Scientist: An arginine juts from a helix in the site on our target, a transcriptional regulator. The target sequence is MPEAPPPAPTGDELLKVLSALGNPHRMRIVAALMESRNYVSALARLIGMGRPLLHMHLQRLEAAGLVAGTLEVAEDGKTVKYFDVTPFFYELTPRVVAQAAATITDTTETDRTAGRSAKEEAK

The starting nanobody is QLQLVESGGGLVQAGGSLRLSCTASGSLGEAGWFRQGPGKEREFVASIGFSQGSSYYVDSVKGRFTISRDNAKNTLYLQMNSLKSEDTAVYYCAAEFYSSPPGEFHWGKGTRVTVSS

Co-folded model of the target and the binder:
């Protein structure tokens, strides 16, 4: 069955996705979840990360739509949240980036007040 | 040399408000607040990044706590409203510095918040 190509991302969506993936720990989390879905404490042991930081990273990945958490009831009646990767796909080309940039909402003023890093980033 | 210093902790009655500050020695990337209650493990509270819509909260504080930042001052904030006794903890900020590789988080020493009933 041919699938329609996914719609091009908005600039805000693309920024969220790129920000979520622009971290070595979050890339490793996605890789681990590709092997099997998992719950937080097991994933923390697998990748060697403290649970509080892992929780923060998972929330950023989930907010970007790259992983999804599902509440499941264990045999003992307790609720466990399992994470799995989503079937995400993003094509990165200069054309896609340029089209996405035209849709960015102008709320970056507070993010740009970190000094001159915006000038260095443009290079 | 890279340093994070929390302030603003103290004693407050349940239902009250408190604002924590975390002052950094340099420009911050991703940042967050964490807490450790008596006899408990440290837990995530809230995080903030650079982009719009980048603030995230643990469910138990949603609607009561607000994370924010002032990049010109290299300062991270946590506004805590409608405080409950279970919010009693040492609060830590943690952040990446722009000058450090991504993923390298630095921690403050913490500021104590006690919520009395």

How should I read the variants?

Colleague: Every structure and binding outcome here is computed, not measured. That arginine is target R60, numbering each chain sequentially rather than by an antibody scheme. Substituted residues are always the binder's, and the partners they touch are the target's.

Scientist: The first round is G49D+P102L. G49 grazes R60, and P102 rests on P24. Is that harmful or helpful to the complex?

Colleague: Helpful, in the prediction, so this becomes the working design. D49 packs against R60 and forms a salt bridge with it, L102 keeps P24, and binder F34 gains M56. Filling the space beside the arginine may help, though neither substitution is isolated.

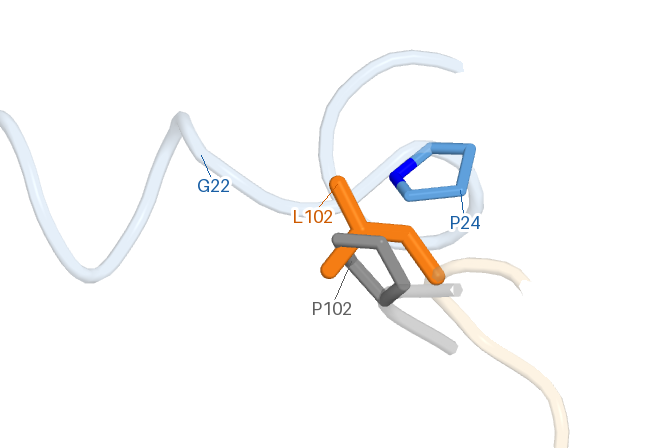
P102L beside G22 and P24, with the old side chain gray, the new one orange and target residues blue. In every panel, a dashed line is a polar contact in that particular model; a bond that most other predictions lack is treated as absent in the text.

Scientist: S47 lies against M56, D49 pairs with R60, and the G103 backbone hydrogen-bonds to H25. Gain, loss or no change from S47V+D49Y+G103T?

Colleague: A large predicted loss. No reliable binding arrangement emerges, so crowding by the bigger side chains is only a guess.

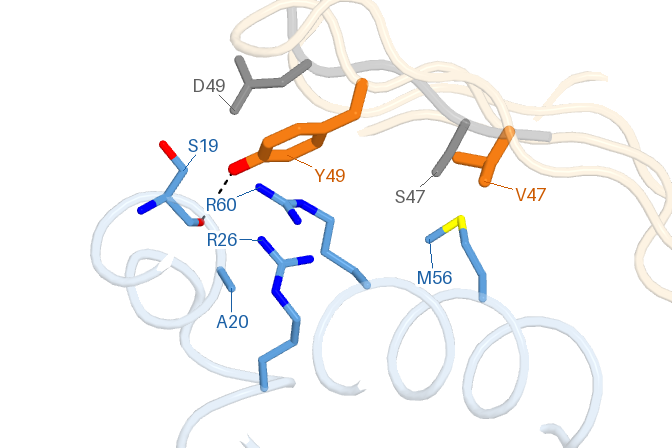
D49Y and S47V near target R26, M56 and R60.

Scientist: E30 forms salt bridges with R26 and R60, while Y56 leans on R60 and A63. With E30D+Y56D, would binding suffer?

Colleague: Yes, predicted binding suffers. D30 keeps both bridges but stops packing against R60, and D56 touches Q59 instead. The shorter side chains probably cover the arginine less well.

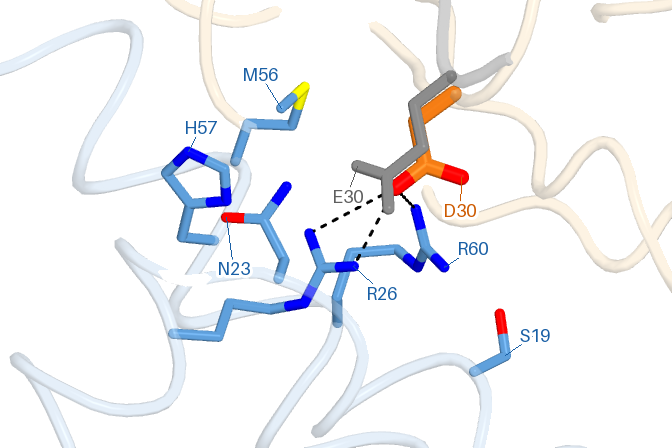
E30D with target N23, R26 and R60.

Scientist: Q52 brushes L15 and S19, and S55 has no regular partner. Could you check whether Q52D+S55A gives the target a stronger partner?

Colleague: No, a weaker one, as modelled. D52 hydrogen-bonds to S19 and A55 grazes R60, but the nanobody shifts, losing contacts with R51, P52 and L53. Those losses may outweigh its new bonds.

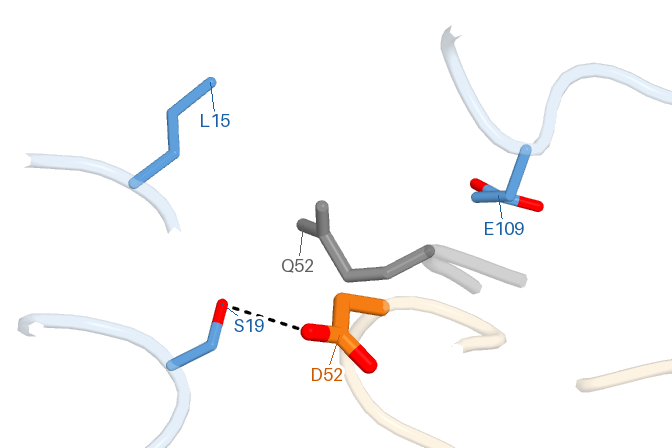
Q52D near target L15, S19 and E109.

Scientist: Y56 covers R60 and A63, and L102 sits against P24. Up, down or flat: binding after Y56H+L102F?

Colleague: Sharply down, in the prediction. H56 keeps only R60, F102 merely skims P24 and H25, and binder D49 stops packing against R60. Both new rings seem to fit less snugly.

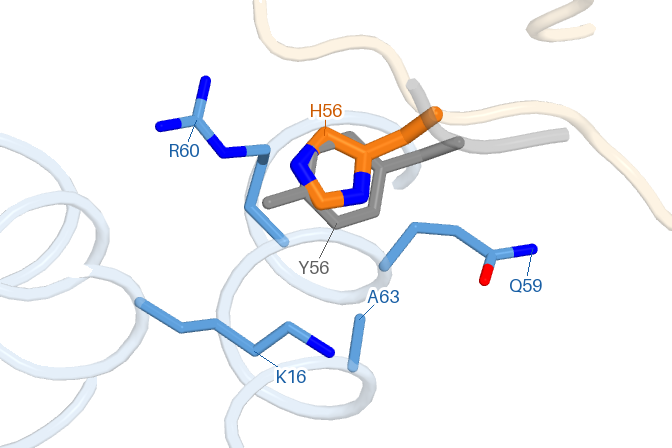
Y56H beside target Q59, R60 and A63.

Scientist: What is your verdict on E30K+Q52L: a help, a hindrance or neither? E30 bridges R26 and R60, while Q52 lightly touches L15 and S19.

Colleague: A major predicted hindrance, with no dependable placement of the nanobody. Lysine would put positive charge beside two arginines, so repulsion is plausible, although L52 may contribute.

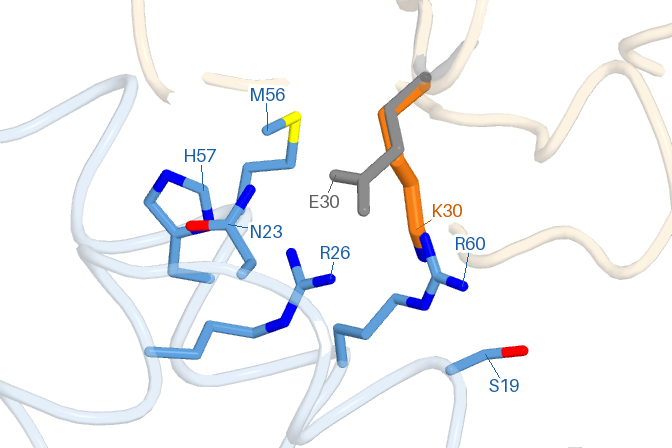
E30K laid onto the earlier design's pose, near target R26 and R60.

Scientist: In G29R+S55A+L102R, only L102 starts with a steady partner, P24. Is this round harmful or helpful?

Colleague: Helpful, by the prediction, and all three join the working design. R102 keeps P24 and hydrogen-bonds to the G22 backbone, while binder E96 gains a bond to N23. R29 and A55 make no lasting contact. Arginine may suit position 102 because its stem can pack while its tip reaches a backbone oxygen, but the credit can't be separated.

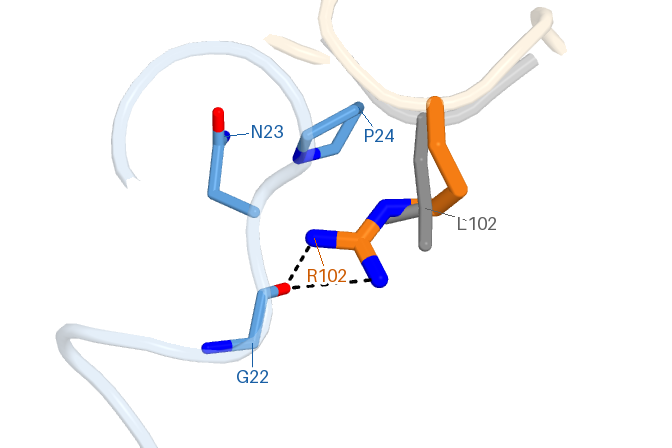
L102R with target G22, N23 and P24.

Scientist: E30 now bonds to N23 as well as R26 and R60, and E104 grazes H25. Gain, loss or no change from E30F+E104P?

Colleague: A large computed loss. F30 lies against S19 and R60 without salt bridges, and P104 has no steady partner. The pose shifts, taking binder D49 and Y56 out of their packing with R60. Losing the acid at 30 is a likely cause, and proline may also constrain its loop.

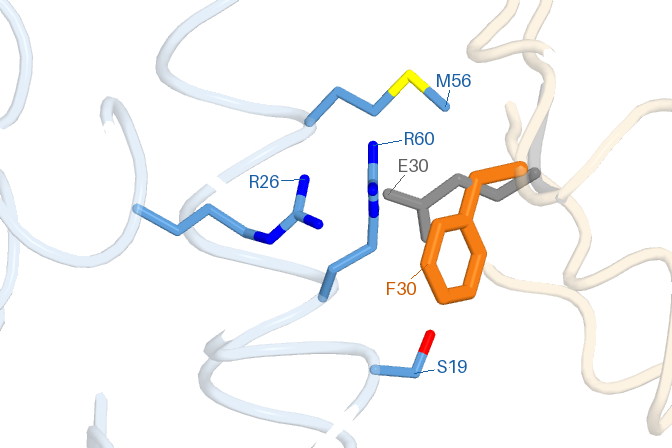
E30F near target S19, R26 and R60, with the old binder laid onto the new pose.

Scientist: Would binding suffer with R29D+E30F+Q52G? R29 has no regular contact, E30 holds N23, R26 and R60, and Q52 skims L15 and S19.

Colleague: Yes, predicted binding suffers badly. In a shifted pose, D29 pairs with R60, F30 meets M56, Q59 and R60, and G52 is unengaged. Binder E96 bridges both arginines, but binder F34 loses L53, and F44 and S47 lose M56. Replacement salt bridges apparently cannot make up for the disturbed packing.

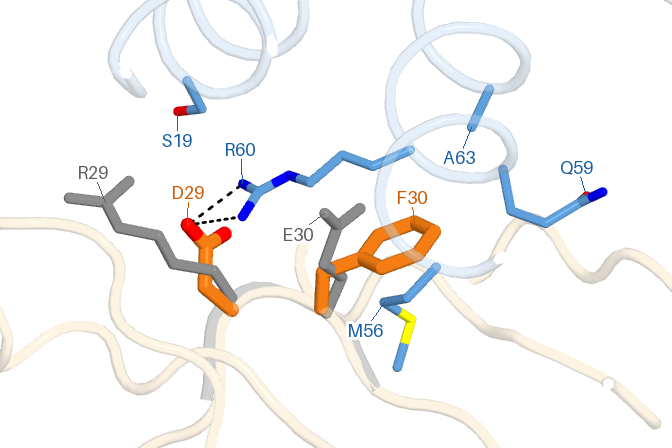
E30F and R29D near target M56, Q59 and R60, with the old binder laid onto the new pose.

Scientist: Y56 rests on R60 and A63, and R102 engages G22 and P24. Does Y56S+R102S make a stronger partner than the working design?

Colleague: No, it is predicted to be weaker. S56 hardly reaches R60, S102 keeps only P24, and binder Y57 loses its backbone bond to Q59. Serine is probably too short for these jobs.

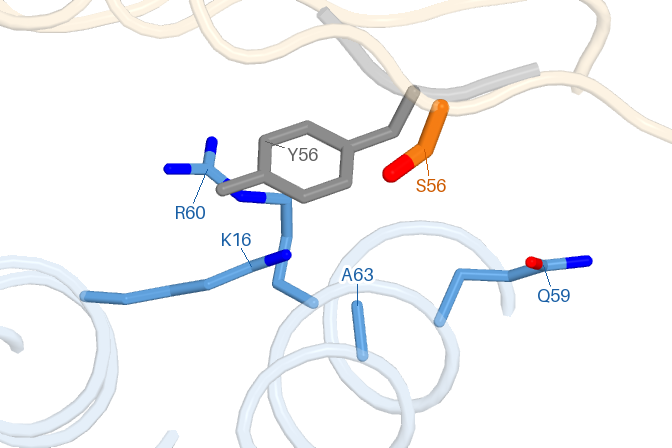
Y56S beside target Q59, R60 and A63.

Scientist: E96 hydrogen-bonds to N23, and E104 just reaches H25. Is binding up, down or flat after E96T+E104S?

Colleague: Down, as computed. Neither new residue holds a target contact, and binder D49 loses its packing against R60. Shorter, uncharged side chains may fail to reach this polar patch.

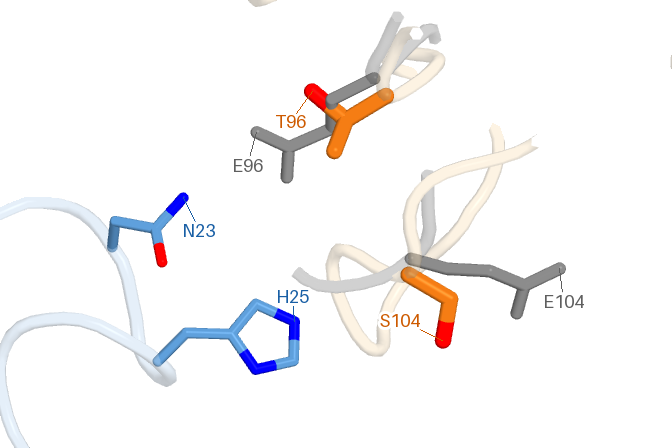
E96T and E104S with target N23 and H25.

Scientist: D49 engages S19 and R60, R102 meets G22 and P24, and F105 nestles against L53, M56 and H57. Your verdict on D49Q+R102Q+F105W?

Colleague: A severe hindrance, in the model. Q49 keeps S19 but loses R60, Q102 preserves both contacts, and W105 loses H57. Leaving R60 and enlarging the ring at 105 could both matter.

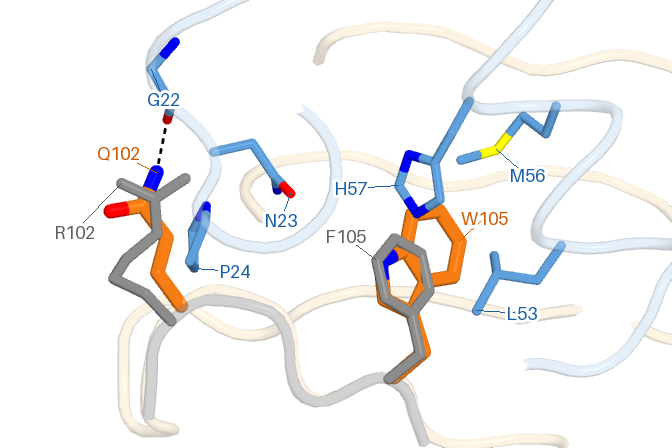
F105W and R102Q near target G22, P24, L53, M56 and H57.

Scientist: Is D49I+Q52D harmful or helpful? D49 bonds to S19 and R60, while Q52 brushes L15 and S19.

Colleague: Harmful, the prediction says. I49 packs against R60 without a salt bridge, and D52 finds no steady partner. Yet binder S47 and S54 gain hydrogen bonds to R60, so the contacts don't readily explain the decline.

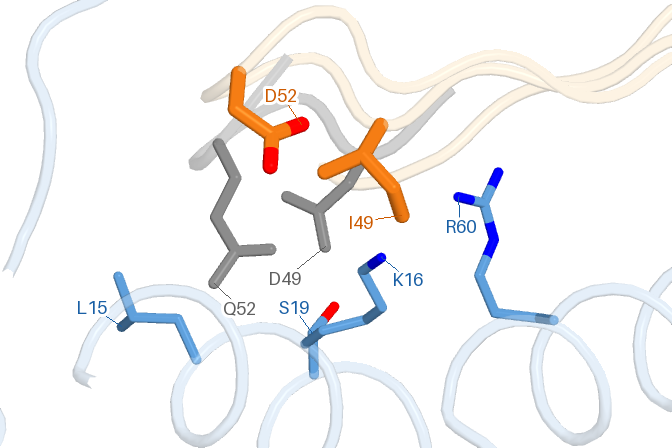
D49I and Q52D near target L15, S19 and R60.

Scientist: S47 touches M56, D49 holds S19 and R60, and F105 covers L53, M56 and H57. Gain, loss or no change from S47R+D49N+F105Y?

Colleague: A large predicted loss. The nanobody binds in a different pose, with R47 and N49 disengaged and Y105 over at R51, P52 and H55. Perhaps a long, positive side chain at 47 cannot fit beside target M56 and R60.

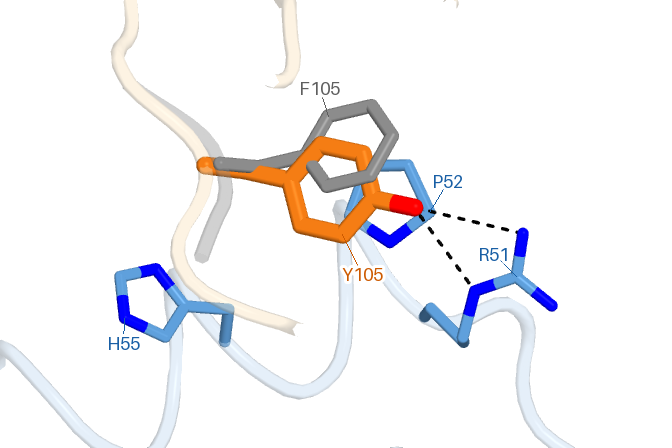
F105Y near target R51, P52 and H55, with the old binder laid onto the new pose.

Scientist: D49 bonds to S19 and R60, and E104 skims H25. With D49L+E104D, would binding suffer?

Colleague: No, predicted binding improves, and both enter the working design. L49 packs against R60, which gains hydrogen bonds from binder S47 and S54. D104 bonds to H25 as the binder's G103 backbone lets go of it. The serines may compensate for the lost salt bridge. But isoleucine drew similar contacts and fared worse, so side-chain shape or the accompanying substitutions probably matter.

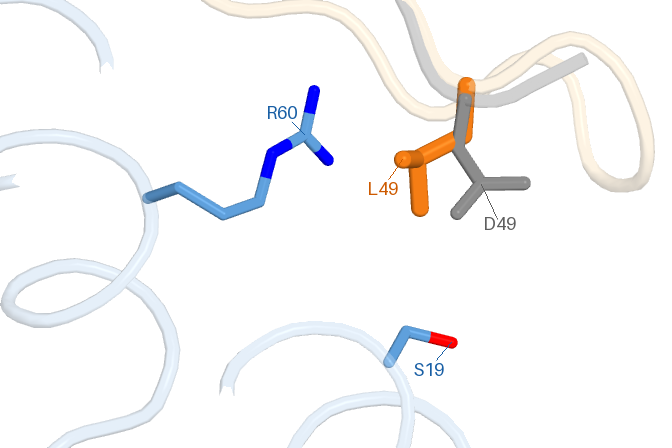
D49L beside target S19 and R60.

Scientist: L49 rests on R60, and R102 now only grazes P24 and H25. Could you check whether L49D+R102L makes a stronger partner?

Colleague: No, a weaker one in the prediction. D49 restores the salt bridge and L102 packs against P24, but binder S47 and S54 lose their bonds to R60. That network may be worth more here than the added charge pair, though position 102 changes too.

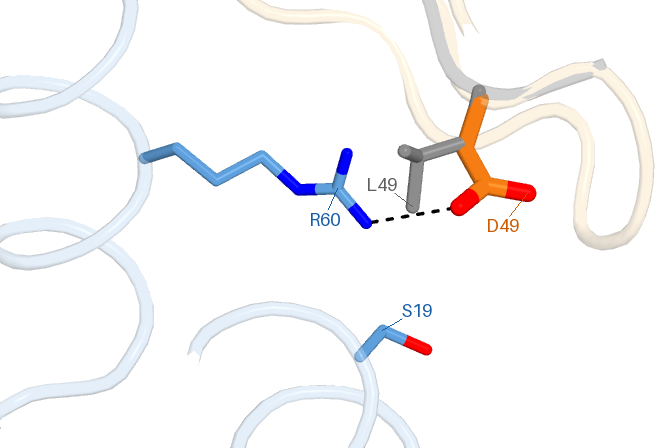
L49D beside target S19 and R60.

Scientist: Which design ranks highest overall?

Colleague: The one carrying G29R+G49L+S55A+P102R+E104D relative to the start. It ranks far above the starting design, with a confidently predicted interface. Its sequence is QLQLVESGGGLVQAGGSLRLSCTASGSLREAGWFRQGPGKEREFVASILFSQGSAYYVDSVKGRFTISRDNAKNTLYLQMNSLKSEDTAVYYCAAEFYSSPRGDFHWGKGTRVTVSS

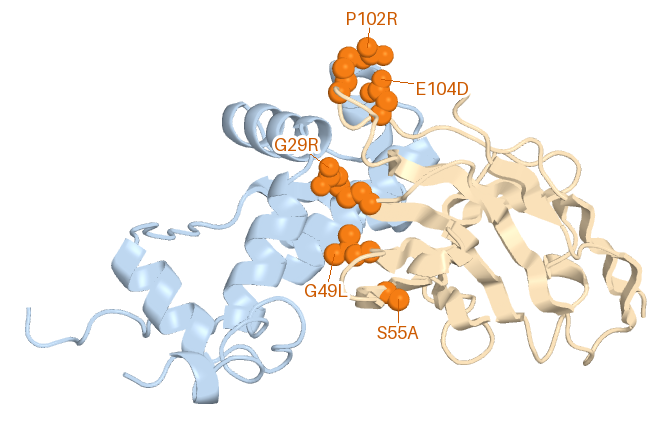
The whole final complex, with the target pale blue, the binder pale orange and side chains that differ from the start as orange spheres.

Scientist: So what does this target want from a binder?

Colleague: The predictions favor surrounding target R60. On the binder, that means glutamate at 30 to pair with it and R26, leucine at 49 and tyrosine at 56 to pack against it, and serines at 47 and 54 for hydrogen bonds. Binder F34, F44 and F105 supply aromatic cover for the patch around target P52, L53 and M56. At the polar patch, binder E96 and D104 reach N23 and H25, and the best variants carry arginine at 102.

The predictions disfavor positive or aromatic residues at 30, smaller ones at 56, bulkier ones at 47 or 105, and new bonds bought by shifting off the hydrophobic patch. Since every round combines substitutions, each preference for a single position remains an inference.